Editing a minibinder against an HPF/RaiA family protein

The starting design was an 83-residue minibinder that laid two strands and two helices against its target, an HPF/RaiA family ribosome-associated protein from Geothrix.

Target sequence: MRIEVRSSGFTTSEALRAHLERRLGSAIARRADGILRLVVRMRDENGPRGGLDKRCRIEFELRGGPRQVVEAVAGDFYAAVDAASRRLGRAVDRALDRPLG

Starting design: HSNGIEVLAPIVNGKIMIFMYDPNMTAEEKKEQLEDFKEFLEENNLEDYKEAVKEAFEEIAEKIEEELGLEEEVEEVLEVLEQ

Structure prediction before any mutation:
Amino acid sequence: MRIEVRSSGFTTSEALRAHLERRLGSAIARRADGILRLVVRMRDENGPRGGLDKRCRIEFELRGGPRQVVEAVAGDFYAAVDAASRRLGRAVDRALDRPLG
Amino acid sequence: HSNGIEVLAPIVNGKIMIFMYDPNMTAEEKKEQLEDFKEFLEENNLEDYKEAVKEAFEEIAEKIEEELGLEEEVEEVLEVLEQ
Repeated sequence: MRIEVRSSGFTTSEALRAHLERRLGSAIARRADGILRLVVRMRDENGPRGGLDKRCRIEFELRGGPRQVVEAVAGDFYAAVDAASRRLGRAVDRALDRPLG
Repeated sequence: HSNGIEVLAPIVNGKIMIFMYDPNMTAEEKKEQLEDFKEFLEENNLEDYKEAVKEAFEEIAEKIEEELGLEEEVEEVLEVLEQ
């Protein structure tokens, strides 16, 4: 099954949106029809004091399962998206390969 | 430094709508994001998703309401989510 992504067009964050679309699609490609809903939240955590201050949080719900959350913090939004998307893929695989409900 | 980018990306009928709110957008870009999100919500039946999407949107709306001139657009989205 293929997930189609629709987004509002604007130029300020287009590269970030495209990256998110690609990484989410890749992370869940094998299991997309097992996911009922997915919500991504991204924010700048700590502002001017630097360090790992970009958070990507992905909240998702599987068919027959509870709402779950994966997240990552990194030095930029692209890295945060990469890490959170990998964690999403692993969490979805574990839940659907091991239905110990 | 970057402040408070919020992304809300619901999946409806196998489609992901990426709503992105960036405090550094112009007022026109912010209005366009809200209008496009409203249109997506009107075009798609959220069914069981509606309450979860409303909760997430309300958190973002608090940030939007701290900014001048967007209250009407936020209310219009909330009206669709409440129906």

The binder's first strand lay along target Leu38 to Met42, while its second made backbone hydrogen bonds to target Glu4 and Arg6. Acidic binder side chains met target Arg6 and Arg41. All structures and effects on binding described here were computed, not measured. Each candidate was made from, and compared with, the best design so far, called the parent.

1. E6D shortened a first-strand glutamate that formed a salt bridge with target Arg41. The result was a large predicted loss, and the model could not place the binder reliably. Aspartate keeps the charge but is one methylene shorter, so it may have fallen short of the arginine in this pose.

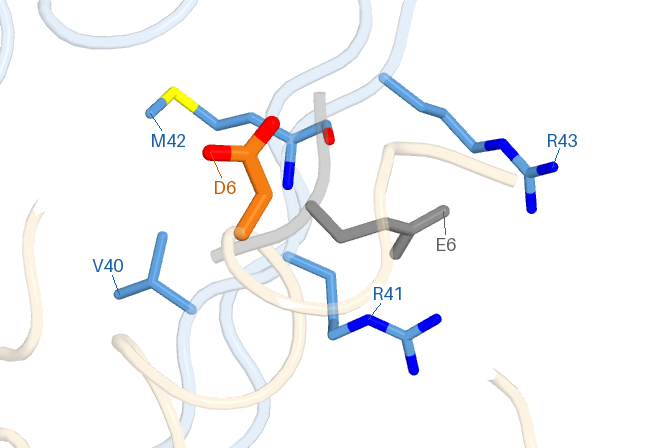
E6D overlaid on the parent's pose near target Arg41 and Arg43, with the old side chain gray, the new one orange and target residues blue. Throughout, dashed lines are the polar contacts of just the one model drawn; only those that persist from model to model count as bonds in the text.

2. This candidate combined K15Q, I16V, M17R and D48Y. In the binder's second strand, Lys15 grazed target Glu4, Ile16 packed against target Ile3 and Val5, and Met17 lay on target Arg6 and Ser7; binder Asp48 brushed target Arg37. The modelled interface deteriorated, leaving no dependable pose. Placing an arginine beside target Arg6 may have caused repulsion, although no edit was isolated.

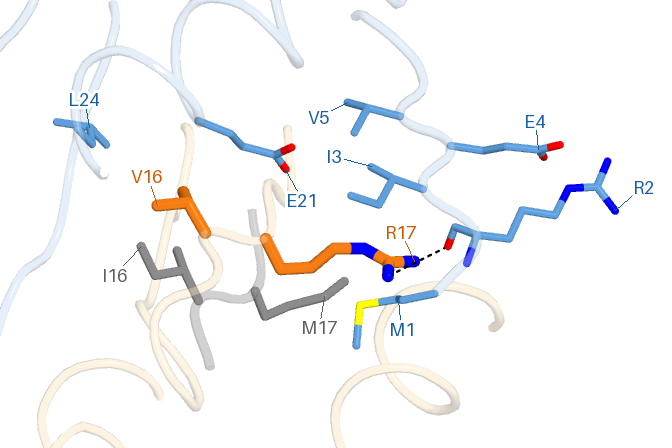
I16V and M17R with target Ile3, Glu4 and Val5.

3. I16L changed the isoleucine that packed against target Ile3 and Val5 and made backbone hydrogen bonds to target Glu4 and Arg6. Predicted binding was essentially unchanged, and the parent was retained. Leucine kept all these contacts, suggesting that either isomer could cover this hydrophobic patch.

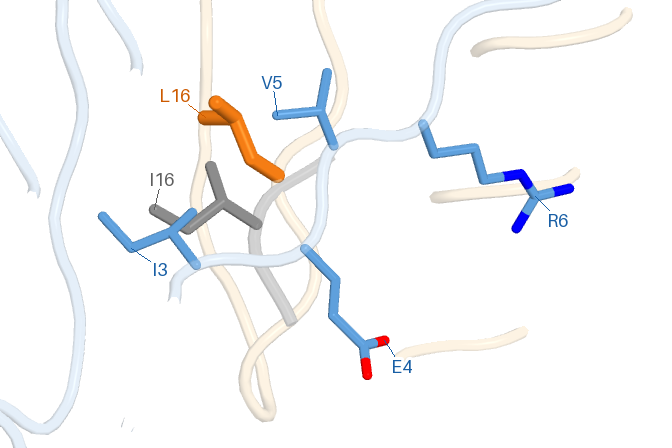
I16L with target Ile3 to Arg6.

4. S2D, I16M, I18L and D22E were made together. Binder Ser2 had grazed target Asp44 and Lys54, and binder Asp22 had grazed target Thr12 and Ser13. Binder Ile16 covered target Ile3 and Val5, while binder Ile18 packed against target Val5, Arg17, Leu20 and Glu21. The modelled interface improved greatly, and this candidate became the parent.

The pose shifted. Binder Asp2 formed a salt bridge with target Arg43, binder Met16 additionally reached target Leu24, and binder Leu18 extended the backbone pairing to target Ser8. Binder Glu22 hydrogen-bonded to target Thr11, Thr12 and the Ser13 backbone. In the first strand, binder Ile5 left target Phe77 to pair with target Met42, and binder Glu6 now merely packed against target Arg41. Longer strand pairing and new polar anchors probably helped, but no single edit could be credited.

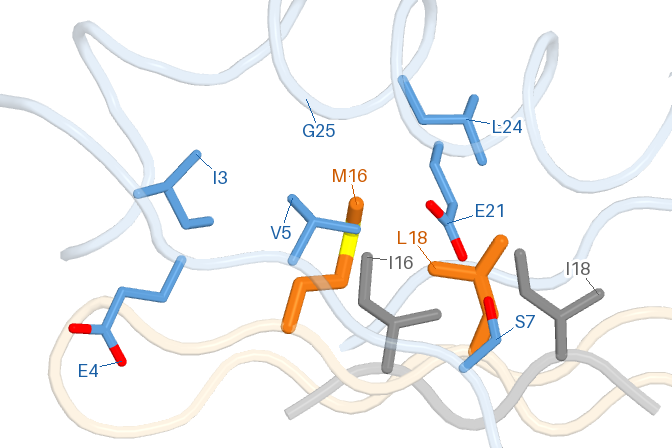
I18L and I16M with target Val5, Ser7, Glu21 and Leu24.

5. The edits were L8A, M16Y, L18Y and D36N. Binder Leu8 rested on target Arg37, binder Met16 and Leu18 packed toward target Leu24 and Leu20 respectively, and binder Asp36 hydrogen-bonded to the backbone of target Gly9. This candidate was expected to be a much weaker binder and had no reliable pose. The tyrosines may have crowded spaces suited to aliphatic chains, though the other edits could also have contributed.

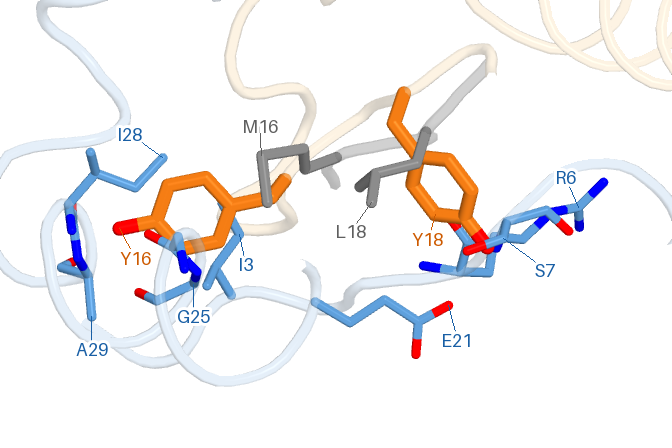
L18Y and M16Y overlaid on the parent's pose near target Ser7, Glu21 and Leu24.

6. N13G replaced an asparagine in the loop between the binder's strands, where it had no persistent target contact. A large predicted loss followed, with the binder's placement uncertain. Contacts did not explain this; a glycine next to binder Gly14 may have made the turn too flexible.

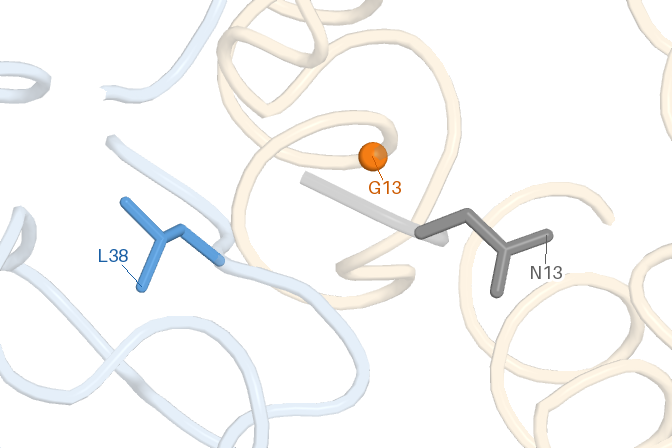
N13G overlaid on the parent's pose near target Leu38.

7. A52Y enlarged a second-helix alanine that packed against target Leu36. The modelled interface scored about as well as before, so the edit was not adopted. The tyrosine touched target Leu36 and Glu61, while other contacts came and went, including the loss of binder Met16's packing on target Ile3. The site apparently had room for a ring but gained little from it.

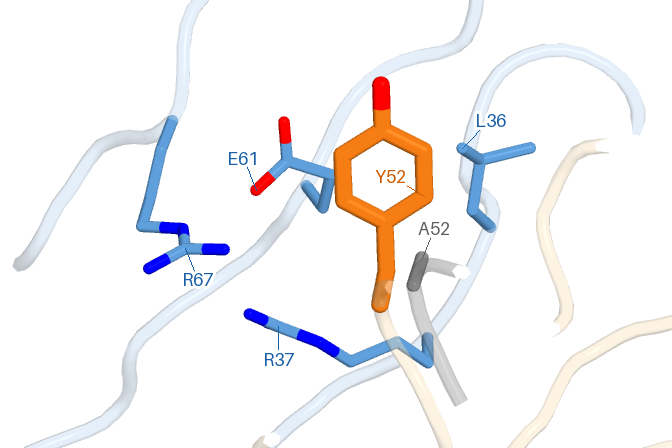
A52Y with target Leu36 and Glu61.

8. A9P altered a first-strand alanine whose backbone hydrogen-bonded to that of target Leu38. The modelled interface deteriorated severely, and no trustworthy pose emerged. Proline lacks an amide hydrogen and restricts the backbone, so it probably broke the strand pairing.

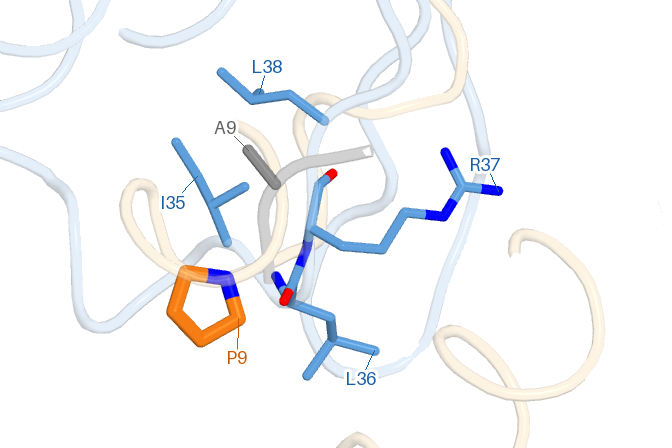
A9P overlaid on the parent's pose near target Leu36 to Leu38.

9. F37L, F40Y, V53Q and E55L changed both helices. Binder Phe37 and Phe40 lightly touched target Ser8 and Arg6 respectively, binder Val53 packed against target Arg37, and binder Glu55 formed a salt bridge with target Arg67. The combination gave a predicted loss.

Binder Leu37 and Leu55 made no lasting target contact, binder Tyr40 still only grazed target Arg6, and binder Gln53 lay against target Leu36. First-strand contacts also rearranged, with binder Ile11 leaving target Leu38 and binder Glu6 regaining its bridge to target Arg41. Losing the Arg67 bridge was one plausible cause.

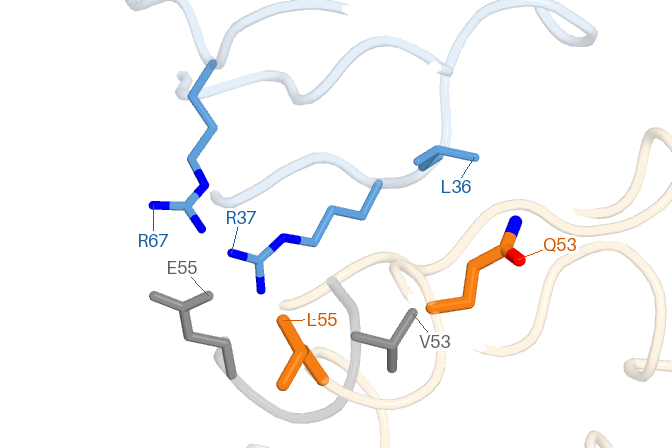
V53Q and E55L with target Leu36, Arg37 and Arg67.

10. E6D was tried on the current parent, in which binder Glu6 packed against target Arg41 without a salt bridge. This time it brought a predicted gain and was carried forward. Binder Asp6 formed a salt bridge with target Arg43, and the backbone of binder Ile5 gained a hydrogen bond to the same residue. The contrast with candidate 1 probably arose from the shifted pose, which left no Arg41 bridge to sacrifice and put another arginine within aspartate's reach.

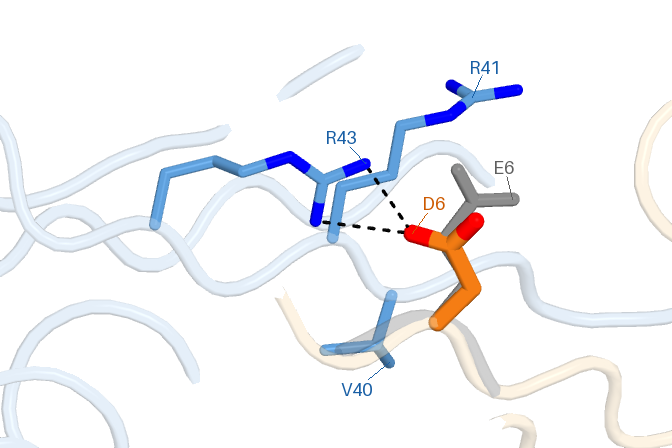
E6D with target Arg41 and Arg43.

11. This candidate carried I5R, F19E, E22A and Q33H. Binder Ile5 paired with and packed against target Met42, binder Phe19 brushed target Ser8, binder Glu22 held target Thr11 to Ser13, and binder Gln33 hydrogen-bonded to the backbone of target Phe10. The predicted loss was large, and the pose became uncertain. Alanine could not supply glutamate's side-chain hydrogen bonds, and the new arginine may have been repelled by target Arg43.

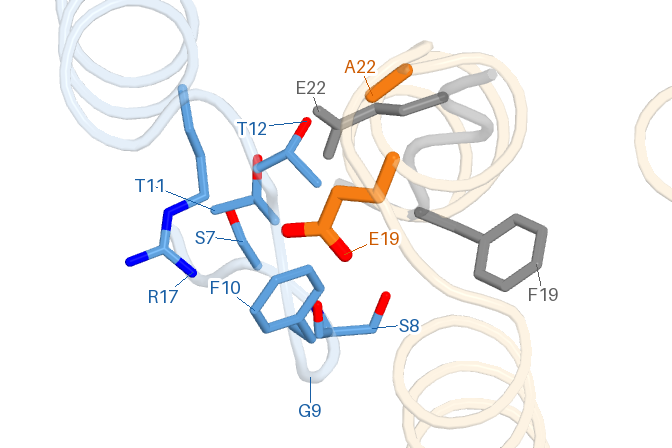
E22A and F19E overlaid on the parent's pose near target Ser8 to Thr12.

12. D2E, D6E, M16L and E22N were combined. Both binder aspartates formed salt bridges with target Arg43, binder Met16 packed against target Val5 and Leu24, and binder Glu22 bonded to the target's Thr11 loop. A much weaker binder was expected, with no settled pose. Although each edit was conservative, together they may have upset contacts that depended on side-chain length and shape.

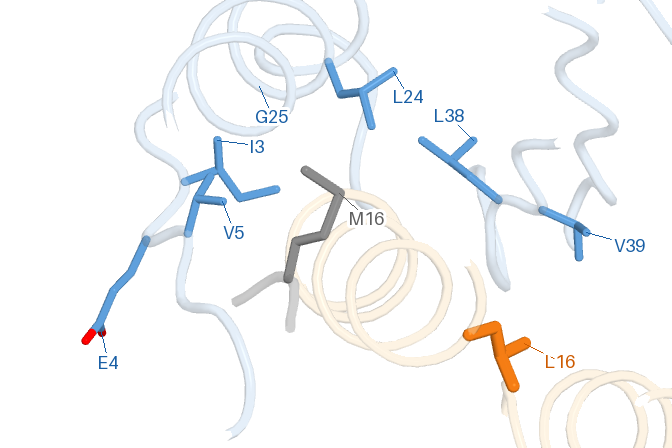
M16L overlaid on the parent's pose near target Val5 and Leu24.

13. I11P replaced an isoleucine that packed against target Ala32, Ile35 and Leu38 and paired with the backbone of target Leu36. The modelled interface deteriorated sharply and could not be located with confidence. Proline likely compromised both the hydrophobic packing and the strand's hydrogen bonding.

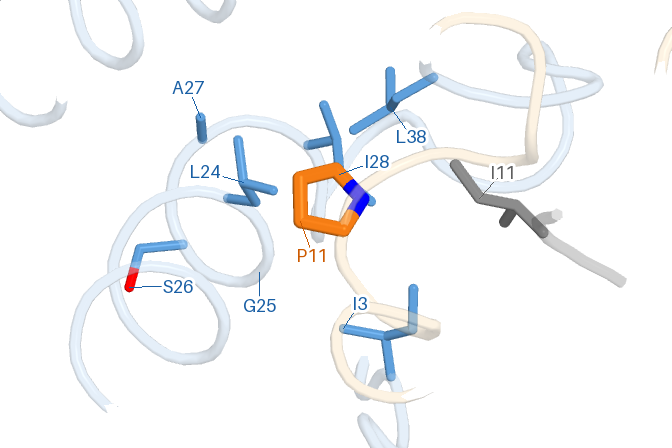
I11P overlaid on the parent's pose near target Ile28 and Leu38.

14. N13G was tested on the newer parent, where binder Asn13 still made no sustained target contact. Again there was a large predicted loss and no reliable pose. The repetition supported an indirect role for the asparagine, perhaps in shaping the turn.

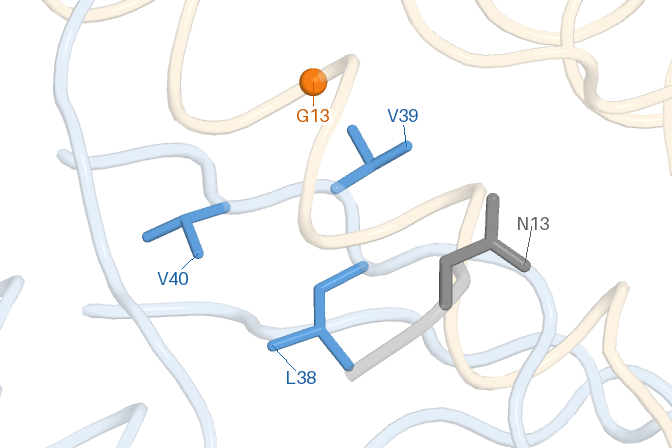
N13G overlaid on the parent's pose near target Leu38 to Val40.

15. The edits were I5W, M17D, M25Y and E55Q. Binder Ile5 lay against target Met42, binder Met17 covered target Arg6 to Ser8, binder Met25 grazed target Phe10, and binder Glu55 formed a salt bridge with target Arg67. This candidate was expected to bind far more weakly, and its placement was unresolved. Tryptophan's bulk, aspartate's poor fit to strands and the neutralized glutamate were all possible causes.

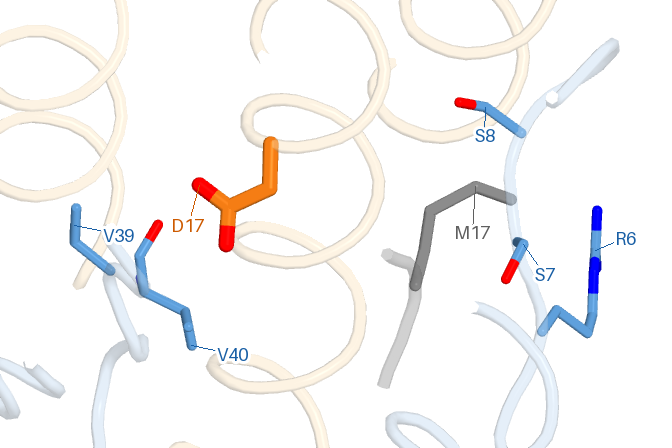
M17D overlaid on the parent's pose near target Arg6, Ser7 and Ser8.

16. I11L exchanged isomers at the binder position that packed against target Ala32, Ile35 and Leu38. The outcome was a large predicted loss, without a dependable pose. Unlike proline, leucine retains the amide hydrogen, so this site probably needed isoleucine's particular shape or the strand preference conferred by its β-branching.

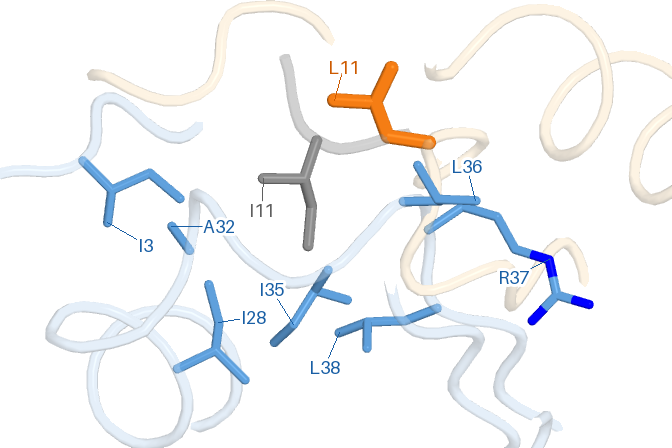
I11L overlaid on the parent's pose near target Ala32, Ile35 and Leu38.

17. I5H, E22D, M25F and A52G were made together. Binder Ile5 packed against target Met42, binder Glu22 bonded to target Thr11 to Ser13, binder Met25 brushed target Phe10, and binder Ala52 touched target Leu36. The modelled interface deteriorated greatly, leaving the pose in doubt. Aspartate may have been too short for the loop in this pose, and glycine may have loosened the helix, but the effects could not be separated.

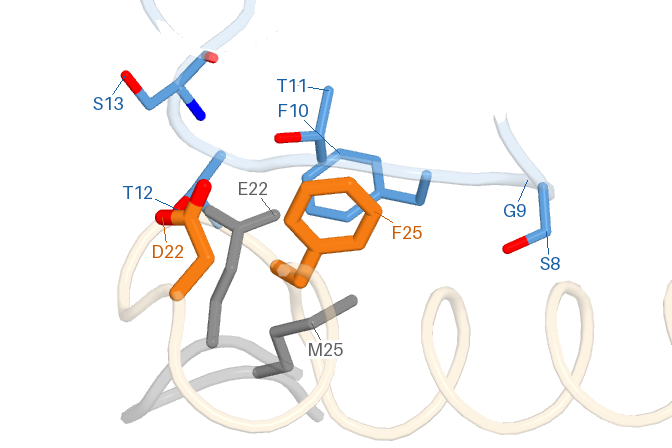
E22D and M25F overlaid on the parent's pose near target Phe10 to Ser13.

The best design was candidate 10, which carried S2D, E6D, I16M, I18L and D22E. Its interface was confidently modelled, and it was expected to be a much stronger binder than the starting design.

Final design: HDNGIDVLAPIVNGKMMLFMYEPNMTAEEKKEQLEDFKEFLEENNLEDYKEAVKEAFEEIAEKIEEELGLEEEVEEVLEVLEQ

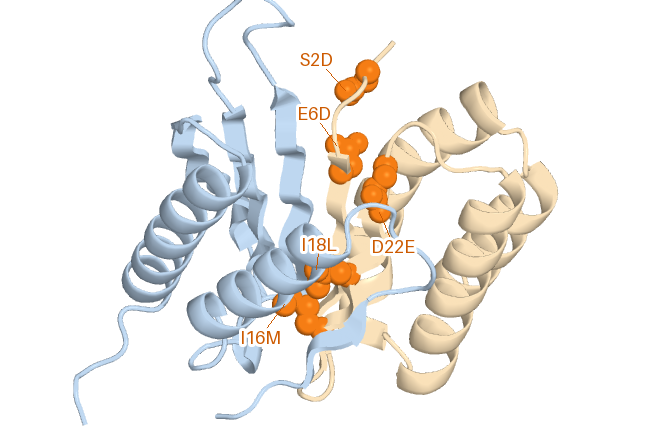
The final complex, with the target pale blue, the binder pale orange and the side chains that differ from the start as orange spheres.

Against this target, the predictions favored backbone pairing along both target Leu36 to Met42 and target Glu4 to Ser8. Aliphatic binder side chains accompanied that pairing: Ile11 against target Ala32, Ile35 and Leu38, Ile5 against target Met42, and Met16 and Leu18 toward target Leu24 and Leu20. The preferred design also presented acids of suitable reach, with binder Asp2 and Asp6 at target Arg43, binder Glu22 at the target's Thr11 loop, and binder Asp48, Glu55 and Glu59 at target Arg63, Arg67 and Arg41 respectively.

The predictions disfavored proline in the binder's first strand, glycine at binder position 13 and even leucine at position 11. Less certainly, because the edits came in groups, they argued against aromatic rings at binder positions 5, 16 and 18, added positive charge near the target's arginines, and removal of the acids at binder positions 22 and 55.